Editing a nanobody against a RelE/ParE family toxin

The surface this nanobody covers is a largely hydrophobic patch formed by two helices and a neighboring strand, with acidic residues around its rim. It belongs to a RelE/ParE family toxin from a type II toxin-antitoxin system of Hyphomicrobium sp. Structures and outcomes alike are computed predictions, not assay measurements.

Target sequence: MRIEFAAAAERELDEVVSYFEARRPGLGLAFAAEVASAVARIEQYPNARQSLSGGTRRCLLRKFEYGLVYQVRGDVATVYAVMHLRRRPTYWRSRLDTK

Starting nanobody: EVQLVESGGGLVQAGGSLRLSCVASGIITDSMALAWYRQPPGNERDWVATIFFRNTFYADSVKGRFTVSRDNAKNTLYLQMNSLEPEDTATYYCWDNVRKIWGQGTLVTVSS

Co-folded model of the target and the binder:
Amino acid sequence: MRIEFAAAAERELDEVVSYFEARRPGLGLAFAAEVASAVARIEQYPNARQSLSGGTRRCLLRKFEYGLVYQVRGDVATVYAVMHLRRRPTYWRSRLDTK
Amino acid sequence: EVQLVESGGGLVQAGGSLRLSCVASGIITDSMALAWYRQPPGNERDWVATIFFRNTFYADSVKGRFTVSRDNAKNTLYLQMNSLEPEDTATYYCWDNVRKIWGQGTLVTVSS
Repeated sequence: MRIEFAAAAERELDEVVSYFEARRPGLGLAFAAEVASAVARIEQYPNARQSLSGGTRRCLLRKFEYGLVYQVRGDVATVYAVMHLRRRPTYWRSRLDTK
Repeated sequence: EVQLVESGGGLVQAGGSLRLSCVASGIITDSMALAWYRQPPGNERDWVATIFFRNTFYADSVKGRFTVSRDNAKNTLYLQMNSLEPEDTATYYCWDNVRKIWGQGTLVTVSS
């Protein structure tokens, strides 16, 4: 299983890390580490999470109120959002379009 | 078992540059968060930089001077250190956050 990040999800990761780092030195690092741990769980169990609508799934972070929204197609899992759990749950849906 | 081996440390004058390497004995991929830490003499290990996919993150003390990169084909993580200051003197370690393993460290000494 190969993991990819869509460009919007890459930007969200950068933004969230910067947000937490501005709050406290090292907190953005802790967030990035939790994202990496969630990616490892997606790699190991790509279909174990509950489906959202549209064939997407969400992997929750353990220490932060965030989740990774992803979709599996063949042997690739693409992360479309690094989502705060209080945001509208479908704000990322337009990212599923490949163009 | 994967091992990480750092190299490239040494003595350098303030204002100089060094490039550190960390070679993994196993495969590294973009999905692994790989990091550099440093331990100044008599102090605790401090975070320096992290790379994860195409994102890079830096401690404020090294932003603009240090660049982390990797070459997955060579199983190697790099740290390019420019405009070195005496405060950068430390043993530098690489860290694999997925496998929870440290390298052995490489000493960087920056003289004034």

Numbering runs sequentially along each chain and follows no antibody scheme. At the start, the binder's CDR2 loop supplies most contacts, through Phe52, Phe53, Arg54, Asn55 and Phe57. Every edit is in the binder, and each variant is built on the best design so far and compared with it.

Predicted binding verdict for Phe57Ser: much worse. Binder Phe57 lies against target Leu13 and Val17 on one helix, and with serine there the nanobody cannot be placed reliably. A small polar side chain probably leaves these hydrophobic residues uncovered. The edit is dropped.

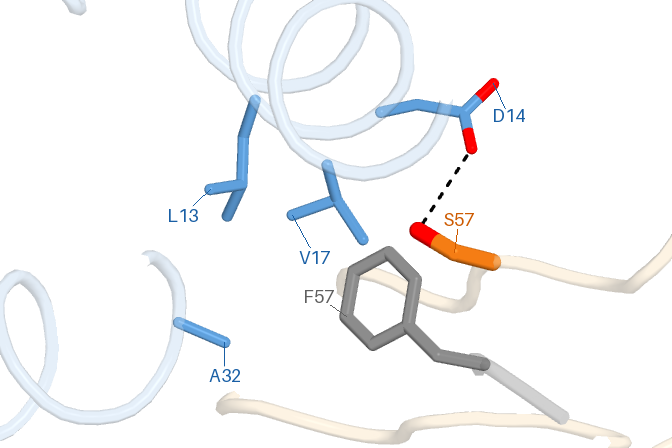
Phe57Ser beside target Leu13, Asp14, Val17 and Ala32, with the old side chain gray, the new one orange and target residues blue. The close-ups each come from a single predicted structure, whose polar contacts are dashed; the text goes by what most predictions agree on, which may be fewer bonds.

The takeaway for Ser31Arg + Phe53Val is that predicted binding deteriorates. Binder Ser31, in CDR1, hydrogen bonds to target Glu43, while binder Phe53 spans target Ile3 and Phe5 on the strand and Val39 on a helix. The variant has no dependable bound arrangement, so the effect of the longer, charged arginine cannot be separated from the loss of the ring. Neither edit is kept.

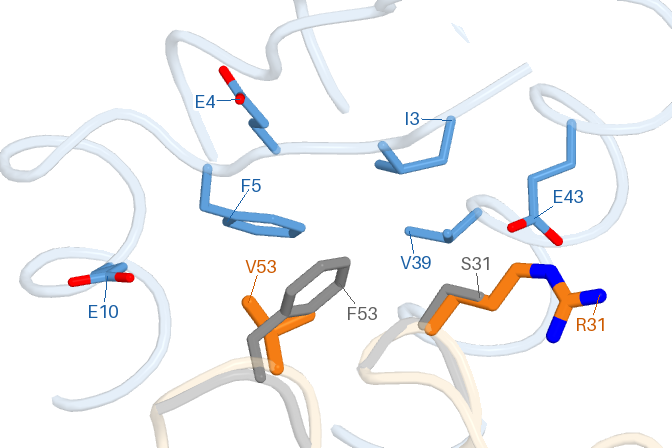
Ser31Arg + Phe53Val laid onto the earlier design's pose, near target Ile3, Phe5, Val39 and Glu43.

The model suggests that Asn97Asp + Val98Ile, in CDR3, raises affinity for the target. Binder Asn97 rests on target Ala33 and hydrogen bonds to its backbone, whereas aspartate only grazes it. Binder Val98 has no lasting contact, but the longer isoleucine reaches target Ala36. That nonpolar contact may outweigh the lost hydrogen bond, though neither edit is tested alone. Both carry forward.

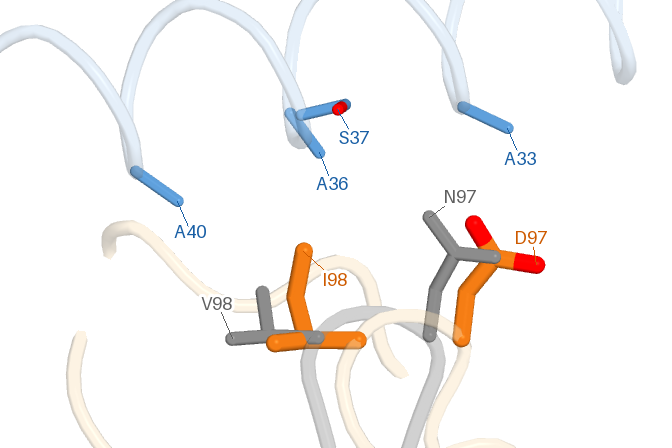
Asn97Asp + Val98Ile beside target Ala33, Ala36, Ser37 and Ala40.

For Phe53Val alone, the computed verdict is weaker binding. Valine keeps the contact with target Phe5 but loses Ile3 and Val39. It is hydrophobic, yet apparently too short to bridge strand and helix as the ring does. Binder Phe53 stays.

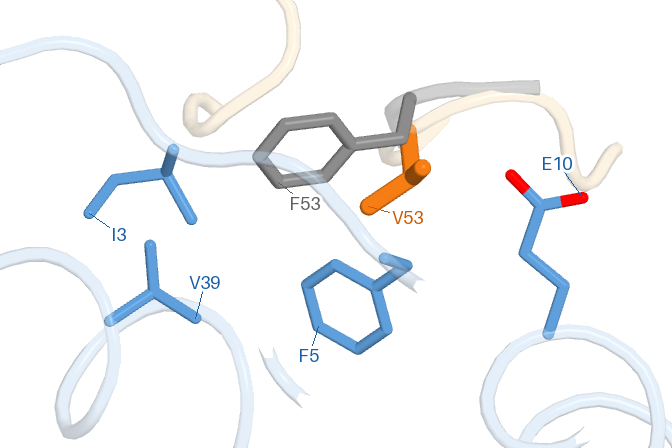
Phe53Val with target Ile3, Phe5, Glu10 and Val39.

With Phe52Ile + Phe57Asp, predicted binding deteriorates sharply. Binder Phe52 sits at the center of the patch, among target Phe5, Leu13, Val35, Ala36 and Val39, and binder Phe57 now touches target Leu13, Asp14 and Val17. No reliable complex emerges for the variant. Removing both rings and putting a negative charge near target Asp14 could each contribute. The pair is discarded.

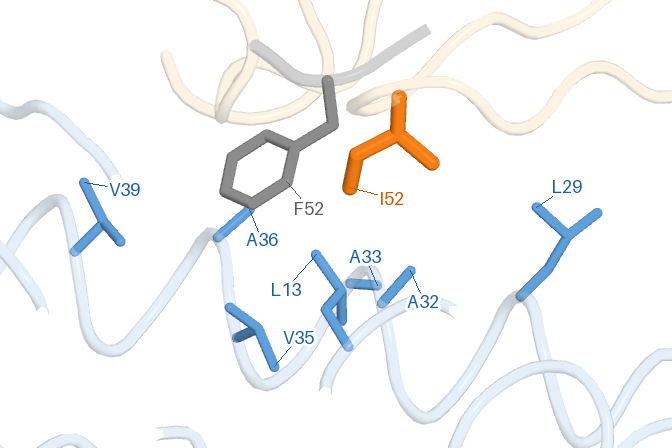
Phe52Ile among target Leu13, Ala32, Val35, Ala36 and Val39.

The model suggests that Phe57Trp leaves affinity higher than before. Tryptophan still covers target Leu13 and Val17, extends to Ala32 and hydrogen bonds to Asp14. Its larger ring and NH donor seem suited to a hydrophobic surface with an acidic edge. Nearby, binder Arg54 gains a backbone hydrogen bond to target Glu10, binder Phe52 loses target Phe5, and binder Asn55 gives up target Leu13 and its own hydrogen bond to Asp14. This becomes the best design so far.

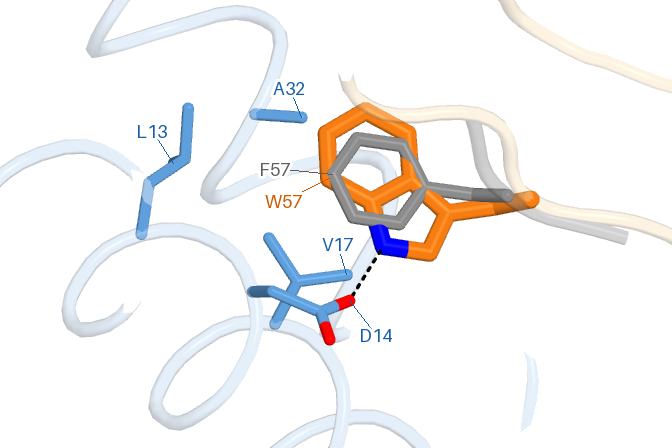
Phe57Trp with target Leu13, Asp14, Val17 and Ala32.

Predicted binding verdict for Phe52Ala + Asp97Gly: much worse. Alanine holds none of the ring's contacts with target Leu13, Val35 and Ala36, while glycine, like aspartate, only brushes target Ala33. The nanobody shifts, bringing its own Ala33 onto target Ala32 and Ala33, and its Ala35 onto target Leu29 in place of its Trp47. Binder Phe53 loses target Ile3, and binder Arg54 its backbone bond to target Glu10. A gap at the center is a plausible cause, although glycine may also loosen CDR3. Both edits are dropped.

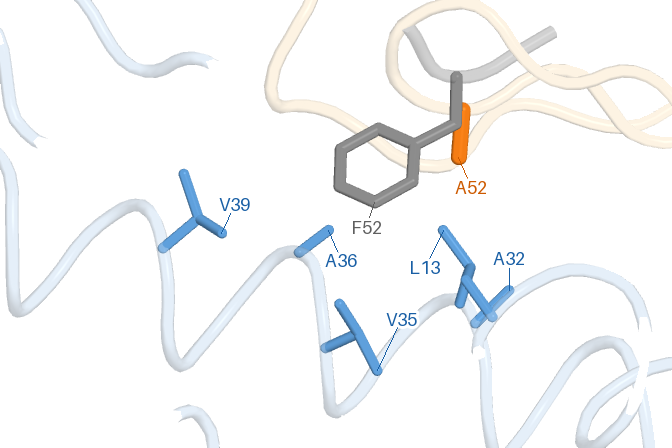
Phe52Ala facing target Leu13, Ala32, Val35, Ala36 and Val39.

The takeaway for Phe53Asn is a decline in predicted binding. Asparagine touches target Phe5 and hydrogen bonds to Glu10, but, like valine, misses Ile3 and Val39. Binder Phe52 and Asn55 regain target Phe5 and Leu13, respectively, while binder Arg54 loses its backbone bond to target Glu10. The new polar contact apparently cannot replace the ring's reach, and the edit is not kept.

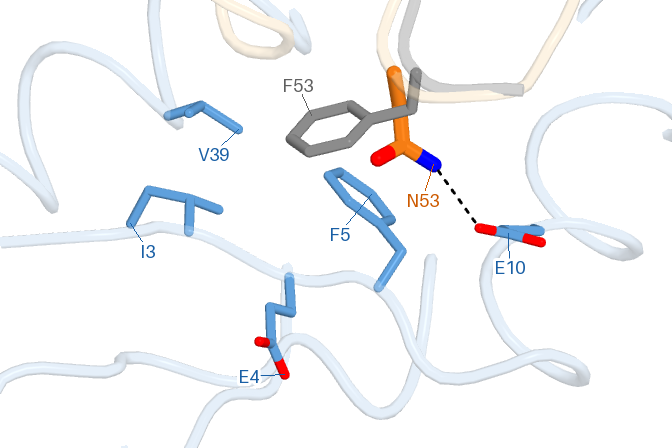
Phe53Asn near target Ile3, Glu4, Phe5, Glu10 and Val39.

The model suggests that Phe52Asn leaves affinity far lower than before. The ring that covers target Leu13, Val35 and Ala36 is gone, and the nanobody's placement becomes uncertain. Burying an amide among side chains that offer no hydrogen bonds is probably costly. Binder Phe52 stays.

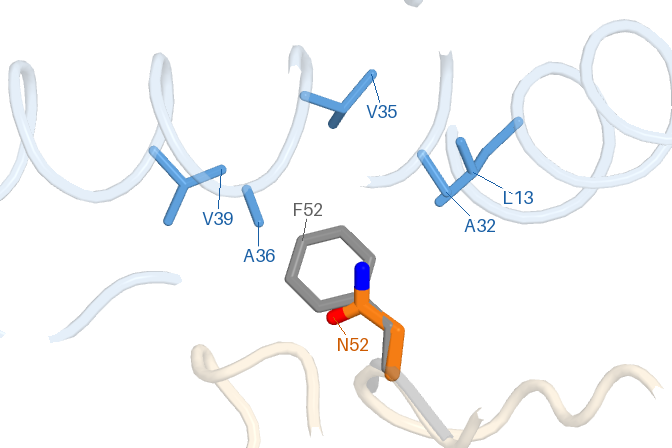
Phe52Asn laid onto the earlier design's pose, near target Leu13, Val35 and Ala36.

For Phe52Met + Ile98Arg, the computed binding verdict is steady. Methionine, large and nonpolar, keeps the contacts with target Leu13, Val35 and Ala36. Arginine trades target Ala36 for Ala40 and a salt bridge to Glu43. Binder Arg54 loses its backbone bond to target Glu10, and binder Trp57 leaves target Ala32. Gains and losses may cancel, and the best design so far is unchanged.

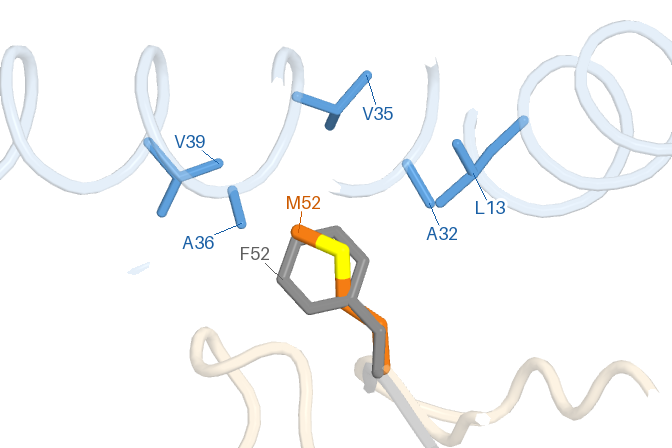
Phe52Met among target Leu13, Ala32, Val35, Ala36 and Val39.

With Phe52Leu, predicted binding holds about level. Leucine retains target Leu13 and Val35 and exchanges Ala36 for Ala32. Binder Trp57 packs against target Asp14 instead of Ala32, and binder Arg54 again loses its backbone bond. A bulky aliphatic side chain thus seems able to stand in for the ring, but the edit is not carried forward.

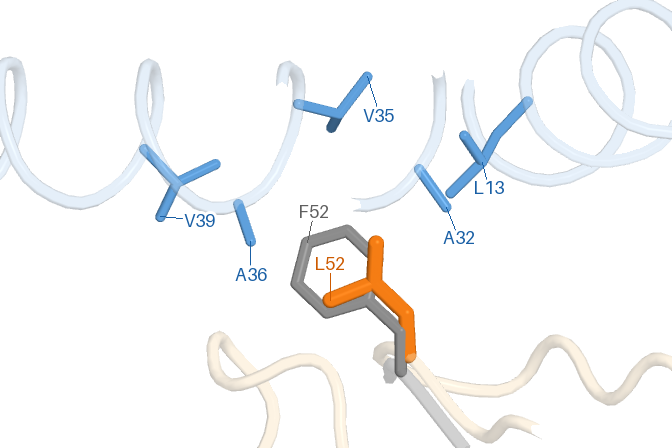
Phe52Leu with target Leu13, Ala32, Val35, Ala36 and Val39.

The model suggests that Thr56Ile, in CDR2, increases affinity. Neither threonine nor isoleucine touches the target consistently, so the contacts do not explain the gain. The edit joins the best design so far.

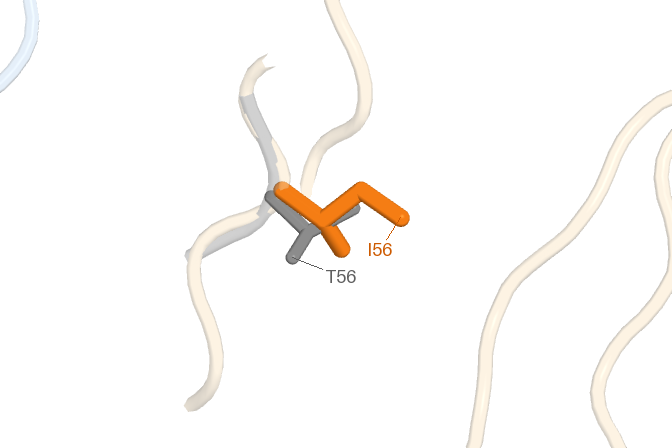
Thr56Ile, with no target residue close enough to be drawn.

Predicted binding verdict for Met32Ser + Ala33Met, in CDR1: improved. Binder position 32 makes no stable contact before or after. At binder position 33, alanine only grazes target Ala36, whereas methionine lies across target Ala32, Ala33 and Ala36. These small residues plausibly leave room for a long nonpolar chain against the helix, though the serine's share is unknown. Both edits are kept.

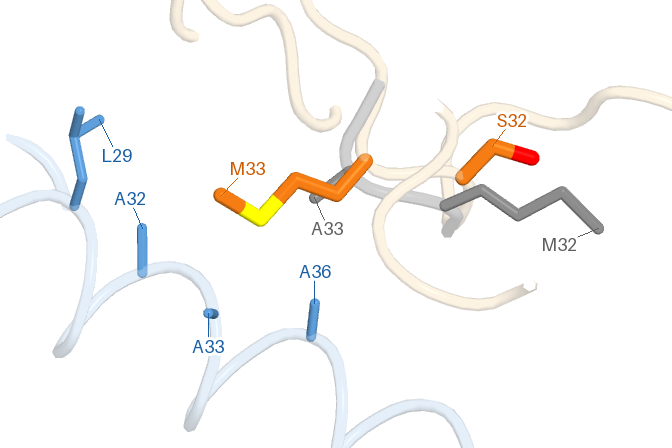
Met32Ser + Ala33Met beside target Leu29, Ala32, Ala33 and Ala36.

The takeaway for Phe52Leu + Ile98Met is that predicted binding holds steady. Binder Phe52 now contacts target Leu13, Val35, Ala36 and Val39, while leucine meets only Ala32 and Ala36. Methionine keeps isoleucine's contact with target Ala36 and adds Ser37. The result fits the earlier tolerance of leucine, and neither edit is adopted.

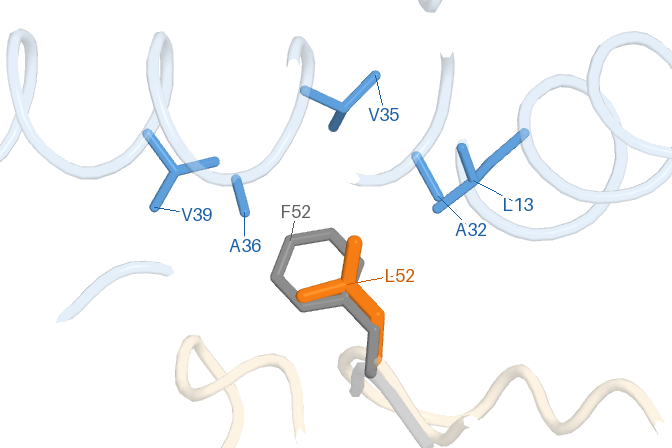
Phe52Leu near target Leu13, Ala32, Val35, Ala36 and Val39.

The model suggests that Phe53Lys + Asp97Val lowers affinity. Lysine touches target Phe5 and hydrogen bonds to the backbone of Ile3, but loses the ring's packing against Ile3 and Val39. Valine, like aspartate, hardly meets target Ala33. Binder Asn55 gains a hydrogen bond to target Glu10, and binder Ile98 reaches target Ser37. The lost packing echoes the other replacements of binder Phe53 and is the likelier cause, though it is not isolated here. The pair is dropped.

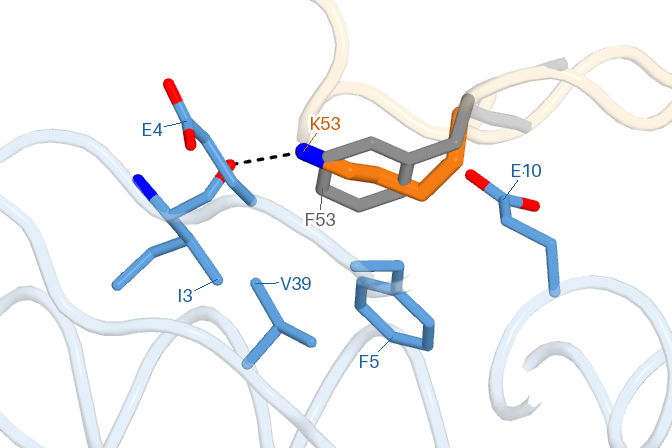
Phe53Lys with target Ile3, Glu4, Phe5, Glu10 and Val39.

For Ser31Glu, the computed verdict is little change in binding. Serine by now only brushes target Val39 and Glu43. Glutamate packs against target Ile3 and Val39 and hydrogen bonds to the Ile3 backbone, but brings its negative charge close to Glu43. Binder Asn55 picks up target Asp14, and binder Ile98 loses target Ala36. Repulsion may offset the added contacts, and the serine stays.

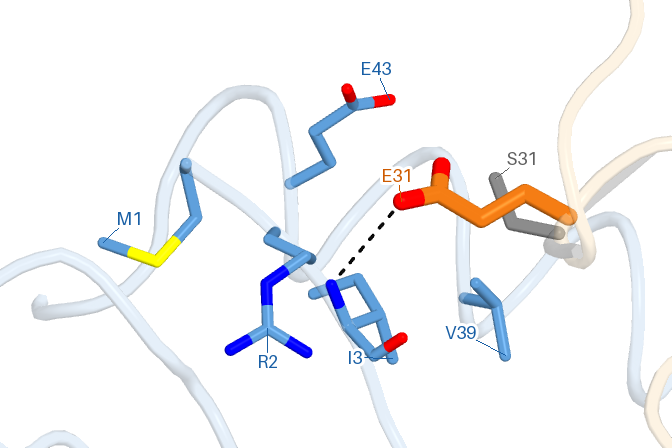
Ser31Glu beside target Met1, Arg2, Ile3, Val39 and Glu43.

With Phe52Pro, predicted binding falls steeply. Phenylalanine fills the space between target Leu13, Val35, Ala36 and Val39, and the proline variant finds no trustworthy placement. Proline probably fills too little of that space and may distort the CDR2 backbone. The edit is discarded.

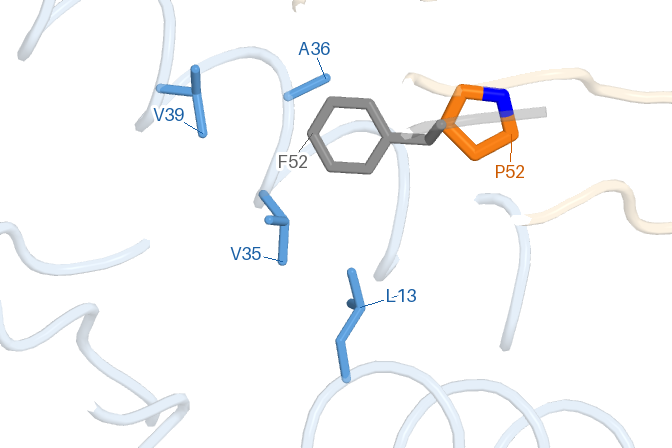
Phe52Pro facing target Leu13, Val35, Ala36 and Val39.

The best design overall carries Met32Ser + Ala33Met + Thr56Ile + Phe57Trp + Asn97Asp + Val98Ile. It is predicted to bind far better than the starting nanobody, and its interface is modelled with confidence.

Final nanobody: EVQLVESGGGLVQAGGSLRLSCVASGIITDSSMLAWYRQPPGNERDWVATIFFRNIWYADSVKGRFTVSRDNAKNTLYLQMNSLEPEDTATYYCWDDIRKIWGQGTLVTVSS

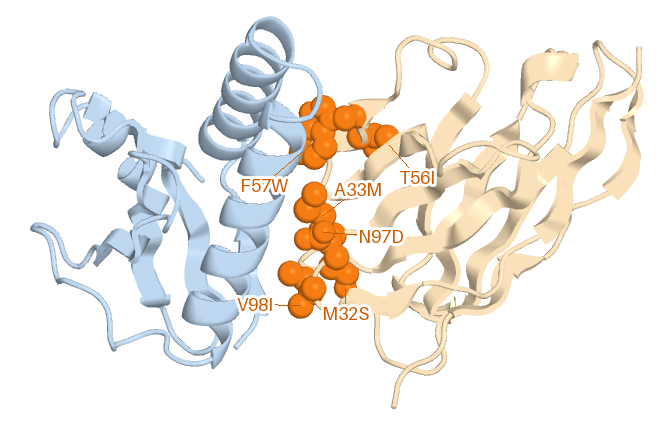
The whole final complex, with the target pale blue, the binder pale orange and side chains that differ from the start as orange spheres.

Against this target, the predictions favor a bulky hydrophobic core on CDR2. Binder position 52 needs a large nonpolar side chain between the helices: phenylalanine serves, leucine does about as well, and methionine is tolerated in a paired edit. Position 53 does best with phenylalanine, which spans target Ile3, Phe5 and Val39. Position 57 prefers tryptophan, which covers target Leu13, Val17 and Ala32 and hydrogen bonds to Asp14.

Around that core, binder Arg54 and Asn55 hydrogen bond with target Glu10, and binder Trp47 covers target Leu29, though none of these is varied. The favored design also lays binder Met33 and Ile98 against the target's alanine-rich helix, each introduced with a partner edit, and includes Ile56, whose benefit is unexplained. The predictions argue against small or polar residues at binder positions 52, 53 and 57, and against proline at 52. Variants that add a charge near target Glu43 bring no net predicted gain, and new hydrogen bonds do not appear to repay lost packing at binder position 53.